Q: The target is a DUF768 domain-containing protein from Pseudomonadota.

Target sequence: MTQEDPEKKGRSLELILDAWDTALADGEDPEVIASVAIYAAVADMVDRYGEEAVADFCATLPDRVRNGEFTLRANEP

Starting binder sequence: SLKISEEEYLLMMARFALFMIRLAAMANGYDLADPEIMRKVREILRSGEFQDRFSDFADHGREIFERYAANS

Computed backbone of the complex, before any changes:
Amino acid sequence: MTQEDPEKKGRSLELILDAWDTALADGEDPEVIASVAIYAAVADMVDRYGEEAVADFCATLPDRVRNGEFTLRANEP
Amino acid sequence: SLKISEEEYLLMMARFALFMIRLAAMANGYDLADPEIMRKVREILRSGEFQDRFSDFADHGREIFERYAANS
Repeated sequence: MTQEDPEKKGRSLELILDAWDTALADGEDPEVIASVAIYAAVADMVDRYGEEAVADFCATLPDRVRNGEFTLRANEP
Repeated sequence: SLKISEEEYLLMMARFALFMIRLAAMANGYDLADPEIMRKVREILRSGEFQDRFSDFADHGREIFERYAANS
């Protein structure tokens, strides 16, 4: 059921983007918004799953960053 | 224990994934406060390829977190 609902995954991403746009429109500093957002996300993960689990998850990120998982393919000349 | 639905989990993971994407974009010189850049970002996020990336990201996170929940 949930696996077969790709709209729900795309909706999650879009909702977070809309929240960031709303904060920018309210005059919030973009770098402050980003810093607060990551801190809150990590705090939620730690509260839910514990420091060791989150540390283990974070340890996987360097290779994934280097592999372009989080890189947007920009339309560059 | 608190209720955490699949939707709540996906929002938590989406927040983290989008933060990582924002950091990478800023490092490459993209201004994500620019409405035109954000329009392109939304198009990319709606693509099947990127939704597959996010699905893999969320599934991998769930696998790790469940492993620790099962041991505690």

A: All structures and binding outcomes here are computed predictions, not measurements.

Q: What does L11T/I21R do? Binder L11 rests on target S12 and L15, and I21 on target F70 and L72.

A: It is predicted to weaken binding greatly, and no reliable pose emerges. Arginine may suit that hydrophobic patch poorly, though threonine also offers less nonpolar surface.

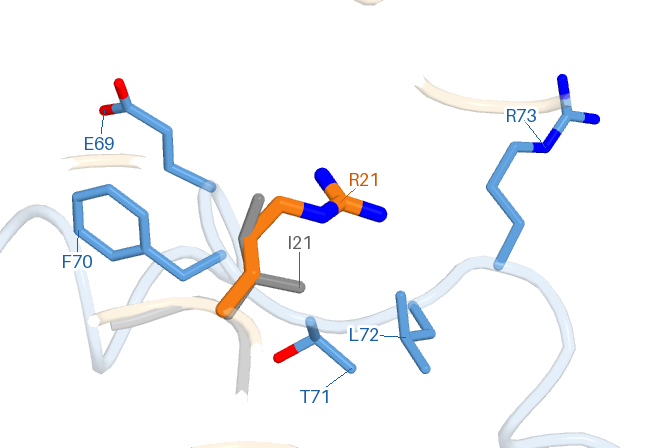
I21R beside target F70 and L72, with the old side chain gray, the new one orange and target residues blue. Dashes in these pictures mark polar contacts in a single prediction; some don't hold up in repeat predictions, and the text doesn't count them.

Q: And L10F/L45F? Binder L10 touches target K8 and K9, while L45 meets target L17.

A: Predicted affinity decreases, and the binder's placement is uncertain. One or both rings may be too bulky.

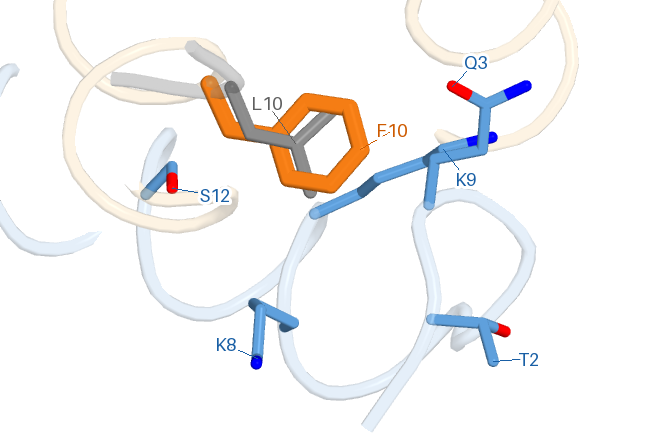
L10F near target K8, K9 and S12.

Q: What about G61W/F65L? Binder G61 grazes target F57, and F65 nestles among target M45, Y49, A53, V54 and F57.

A: The modelled interface deteriorates sharply, leaving no dependable pose. Tryptophan may crowd the site while leucine underfills the pocket.

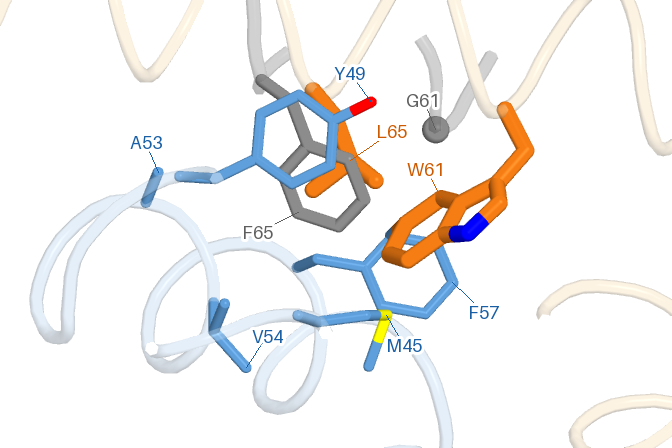
G61W/F65L with target M45, Y49 and F57.

Q: R53L/F65Y changes that pocket residue along with binder R53, which hydrogen-bonds to the target's G68 backbone. What happens?

A: Predicted binding is greatly reduced. The contacts are unresolved, but leucine's side chain cannot make that bond, and burying tyrosine's hydroxyl could be costly.

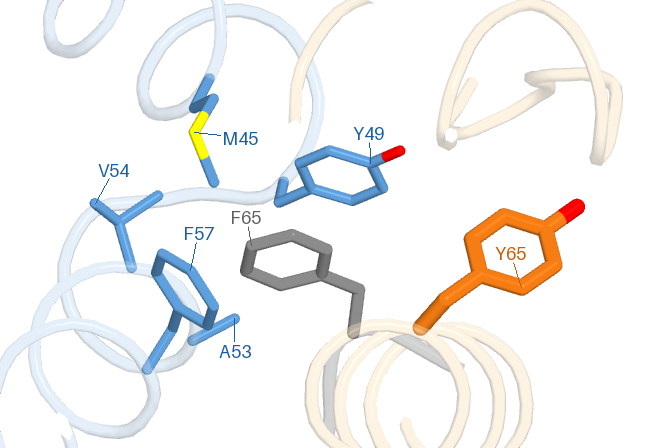
F65Y among target M45, Y49, A53 and F57.

Q: How does R22G/Y30E/R46K/F65L fare? Besides the pocket, it affects binder R22 on target W20 and A34, Y30 on target A74, and R46's salt bridge to target E14.

A: Predicted affinity decreases, again without a trustworthy pose. Losing the pocket's ring may contribute, but the edits cannot be separated.

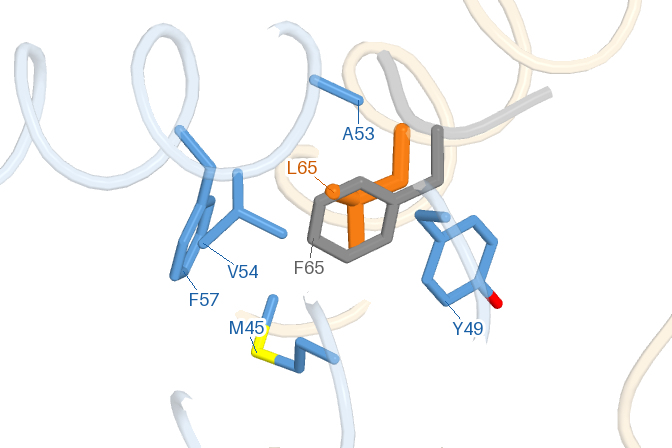
F65L facing target M45, V54 and F57.

Q: R53S/F57L pairs the binder's G68 contact with its own F57, which lies against target F57, R64 and F70. What follows?

A: It is predicted to weaken binding, so the start remains the best design so far. No clear pose forms; both shorter side chains may miss their partners.

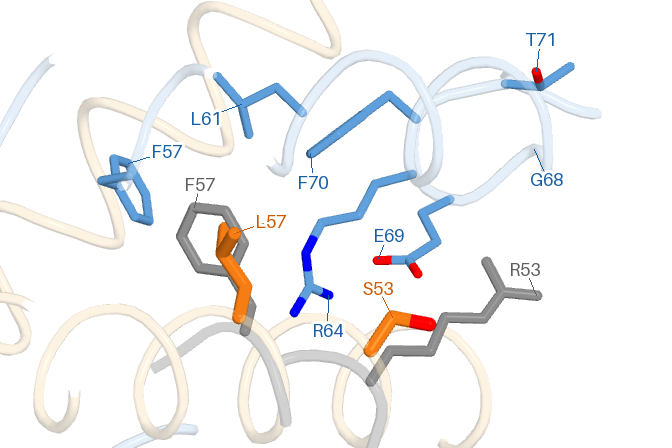
R53S/F57L near target F57, R64, G68 and F70.

Q: What of F19G/I21V, in the first helix? Binder F19 contacts target A34 and I38, and I21 contacts target F70 and L72.

A: Predicted affinity increases greatly, and both edits carry forward. V21 keeps both partners, G19 makes little contact, and binder L23 now reaches target A34 and I38. Removing the ring may let the helix settle, though neither edit is isolated.

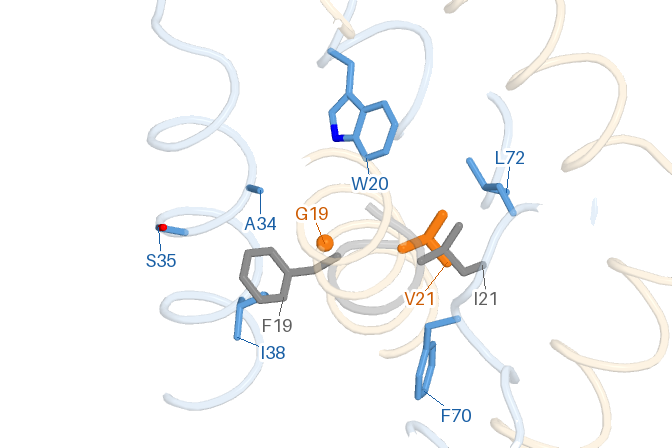
F19G/I21V with target A34, I38, F70 and L72.

Q: And L10E/M26L? Binder L10 lies along target K8 and K9, and M26 along target P30 and E31.

A: Predicted binding is essentially unchanged, and neither edit is kept. Binder L26 retains both contacts while E10 only brushes target K8 and S12, suggesting that packing at position 10 matters little.

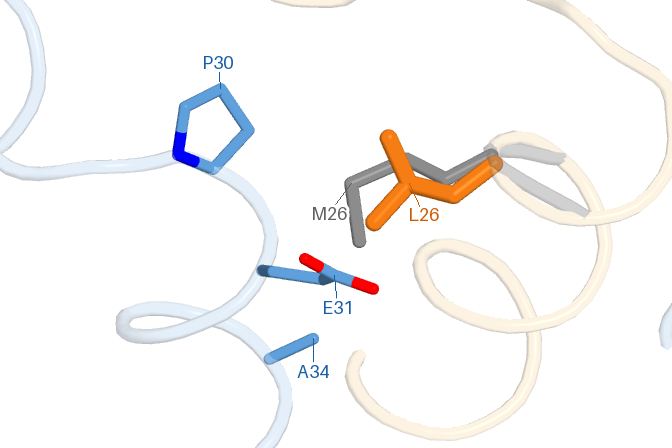
M26L beside target P30 and E31.

Q: What does R22G/Y68H do? Binder R22 now touches target W20, P30, I33 and A34, hydrogen-bonding to P30's backbone. Binder Y68 covers target E52, A53 and D56, hydrogen-bonding to D56.

A: The modelled interface improves, making this the best design so far. Binder H68 keeps the D56 bond and the E52 and A53 packing, G22 skims W20, and R15 gains target I16. Smaller residues may let the helices seat better.

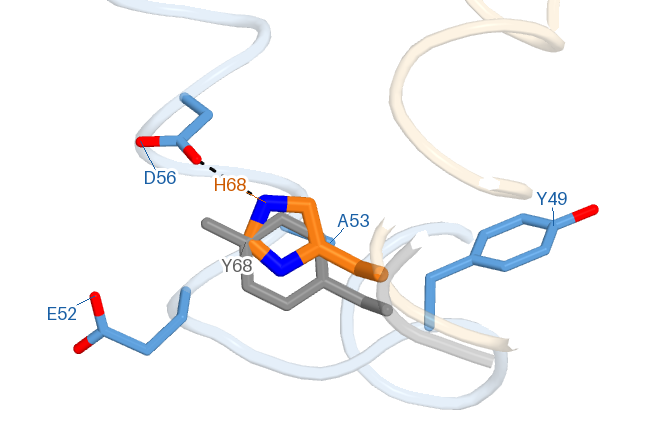
Y68H near target E52, A53 and D56.

Q: How about V21A/A25F/Y30G/I64A? Binder V21, Y30 and, faintly, A25 touch target L72, while I64 meets target F57.

A: Predicted binding is reduced. Binder A21 and A64 keep their partners, and F25 reaches target L72, A74 and N75, but G30 loses L72. The added ring may not compensate for three trimmed side chains.

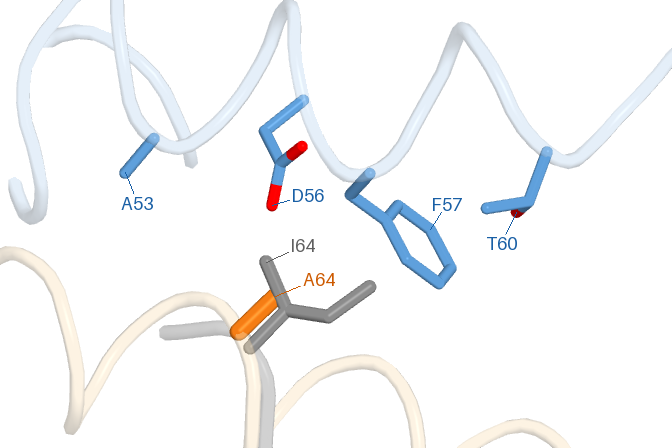
I64A beside target D56 and F57.

Q: And M12V/G22S? Binder M12 sits on target D44 and M45, with G22 just reaching target W20.

A: Predicted affinity decreases, although V12 adds target A41 and S22 rests on W20. Binder M13 loses target M45 and binder F57 loses target R64, so the fit may shift unfavorably.

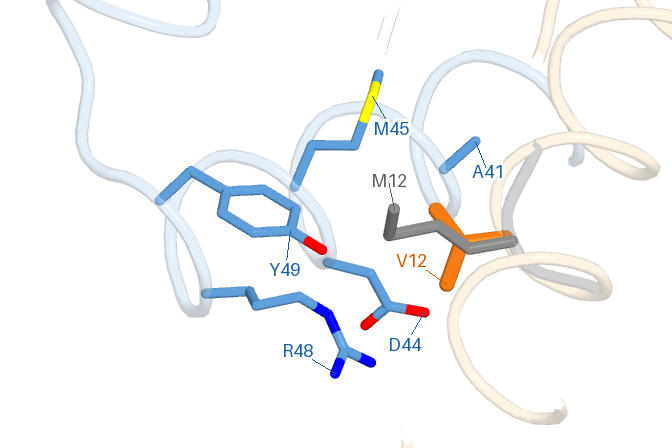
M12V with target A41, D44 and M45.

Q: What happens with L11W/V41L? Binder L11 contacts target S12, L15 and I16, and V41 contacts target L72.

A: The modelled interface deteriorates. L41 keeps its partner, but W11 loses S12, and binder E6 and E7 lose target K8. Tryptophan may push the start of the helix away.

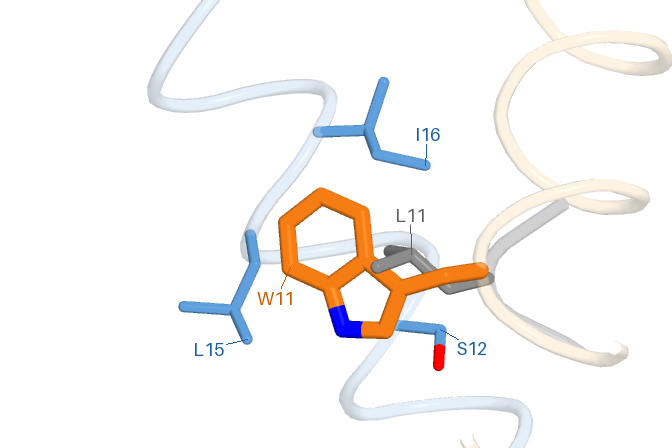
L11W against target S12, L15 and I16.

Q: And L10Y/A33W/R42K/I64L? Binder L10 touches target K8 and K9, A33 grazes target L24 and P30, and I64 meets target F57. Binder R42 lies on target L17 and salt-bridges E14, D18 and D21.

A: Predicted affinity holds about level, and the edits are dropped. Binder Y10 keeps K9, W33 spans target G27 to P30, L64 adds target D56, and K42 retains only L17 and D21. Gains and losses may cancel.

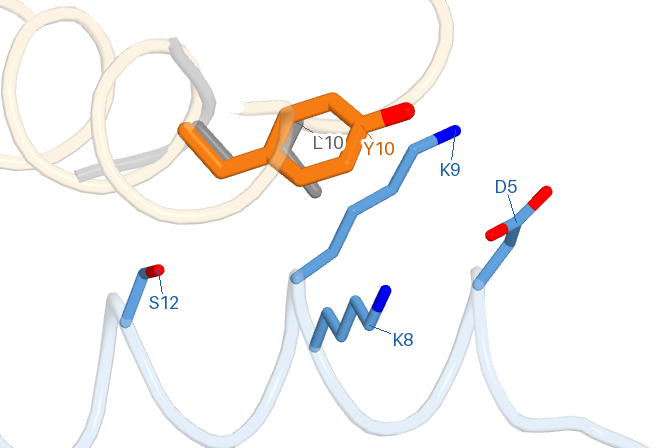
L10Y near target K8 and K9.

Q: What about L32E/F57V? Binder loop residue L32 touches target W20 and P30, and binder F57 touches target F57, R64 and F70.

A: It is predicted to weaken binding severely, with no reliable pose. A new charge and a lost ring plausibly disrupt two largely hydrophobic patches.

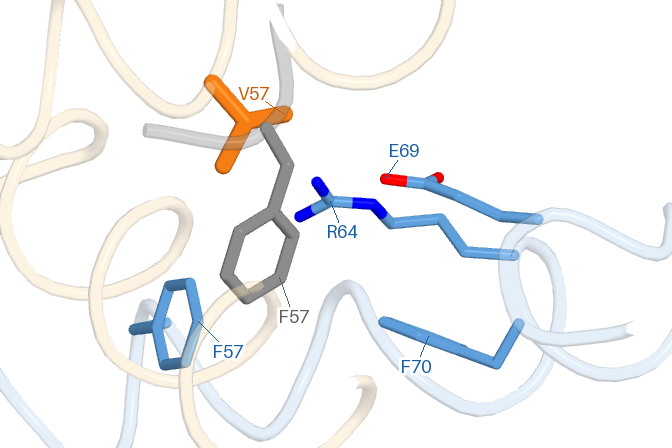
F57V laid onto the earlier design's pose, near target F57, R64 and F70.

Q: F57D/I64V changes that same ring and binder I64, which also rests on target F57. How does it fare?

A: Predicted binding is reduced. Binder D57 salt-bridges target R64 but sits near the like-charged E69, and V64 shifts to target D56. The bridge apparently cannot replace the packing lost on target F57 and F70.

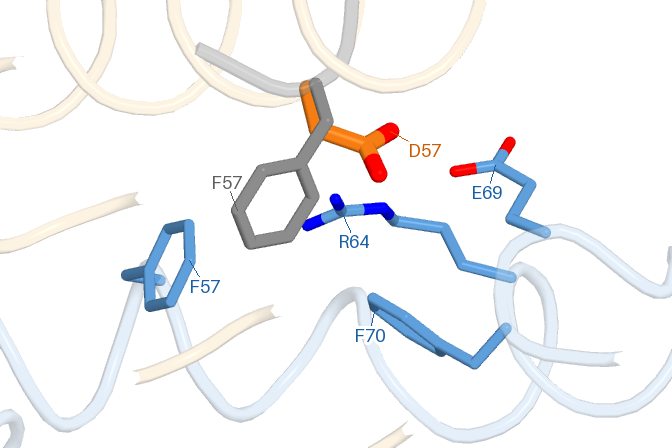
F57D among target F57, R64, E69 and F70.

Q: And L10Q/L45V, where the binder leucines touch target K8 and K9, and target L17, respectively?

A: Predicted binding is about the same, so the best design so far stands. Binder Q10 merely brushes target S12, while V45 contacts target L13 and L17. Both positions seem to tolerate losing leucine.

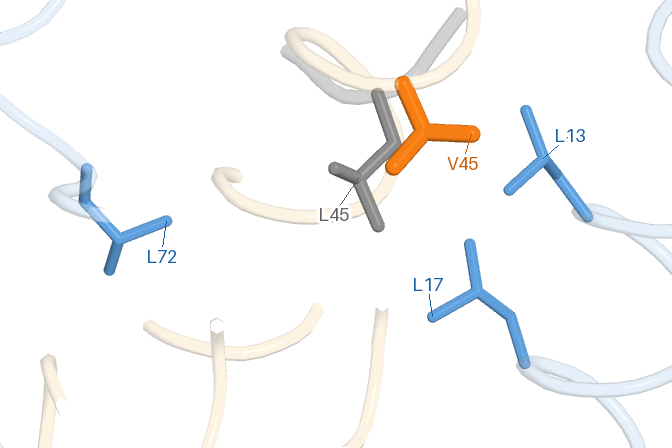
L45V beside target L13 and L17.

Q: What does L18S/L32W/R42G/Q51H do? Binder L18 contacts target L13, I16 and L17, L32 contacts target W20 and P30, R42 holds its salt bridges, and Q51 skims target K9, G10 and L13.

A: Predicted affinity decreases. Binder S18 hydrogen-bonds to W20, W32 keeps only P30, G42 has no stable partner, and H51 stays peripheral. Losing both hydrophobic packing and salt bridges is a likely cause.

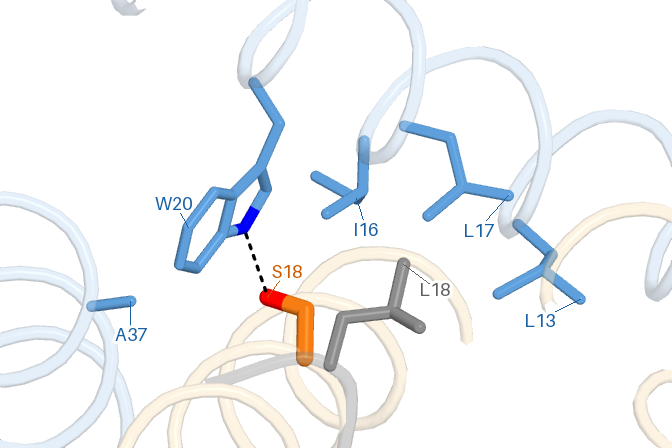
L18S with target L13, I16, L17 and W20.

Q: How about F16L/A17Y/L45V/H60G? Binder F16 sits among target I38, A41, V42, M45, F57 and L61. A17 grazes target F70, L45 meets target L17, and H60 touches target T60 and hydrogen-bonds to R64.

A: It is predicted to strengthen binding, and all four edits are kept. Binder Y17 lies on F70 and hydrogen-bonds to the target's E69 backbone. L16 gives up V42 and L61, V45 adds target L13, and G60 scarcely reaches R64. Tyrosine's contacts may outweigh the losses, but its effect is not isolated.

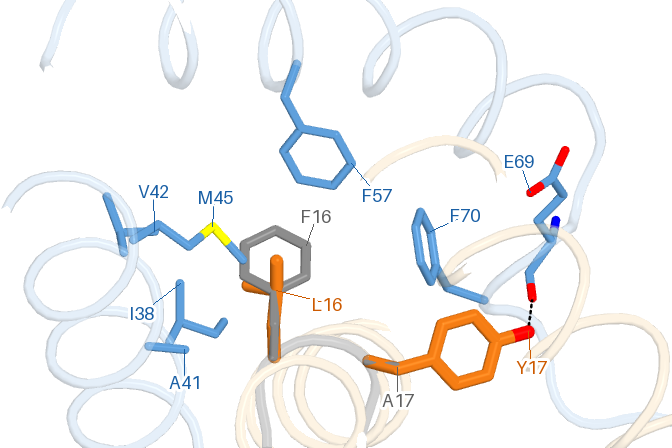
F16L/A17Y near target I38, M45, E69 and F70.

Q: Which design is best overall?

A: The one carrying F16L/A17Y/F19G/I21V/R22G/L45V/H60G/Y68H, with predicted binding greatly improved over the start.

Its sequence: SLKISEEEYLLMMARLYLGMVGLAAMANGYDLADPEIMRKVREIVRSGEFQDRFSDFADGGREIFERHAANS

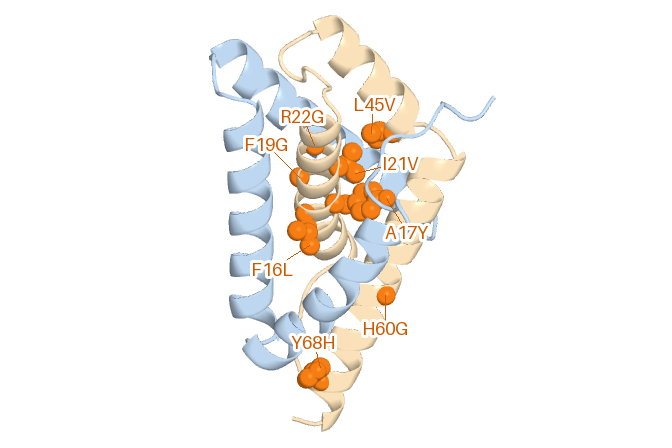
The final complex, with the target pale blue, the binder pale orange and side chains that differ from the start as orange spheres.

Q: What does this target want from a binder?

A: The predictions favor a broad hydrophobic face. Binder L11 and L18 cover the target helix around I16, L16 and L23 meet target I38, and Y17 and V21 meet target F70. They favor phenylalanine at binder 57 and 65, flanking target F57: every variant replacing either has reduced predicted binding. Around this core, binder R42 and R46 pair with the target's acidic E14, D18 and D21 patch, and H68 hydrogen-bonds to target D56.

Glycine at binder 19 and 22 accompanies predicted gains, and position 10 is fairly permissive. Since edits always come in groups, single-position lessons are inferences, but the predictions argue against charge at binder 21, 32 or 57, tryptophan at 11 or 61, and small polar residues at 11 or 18.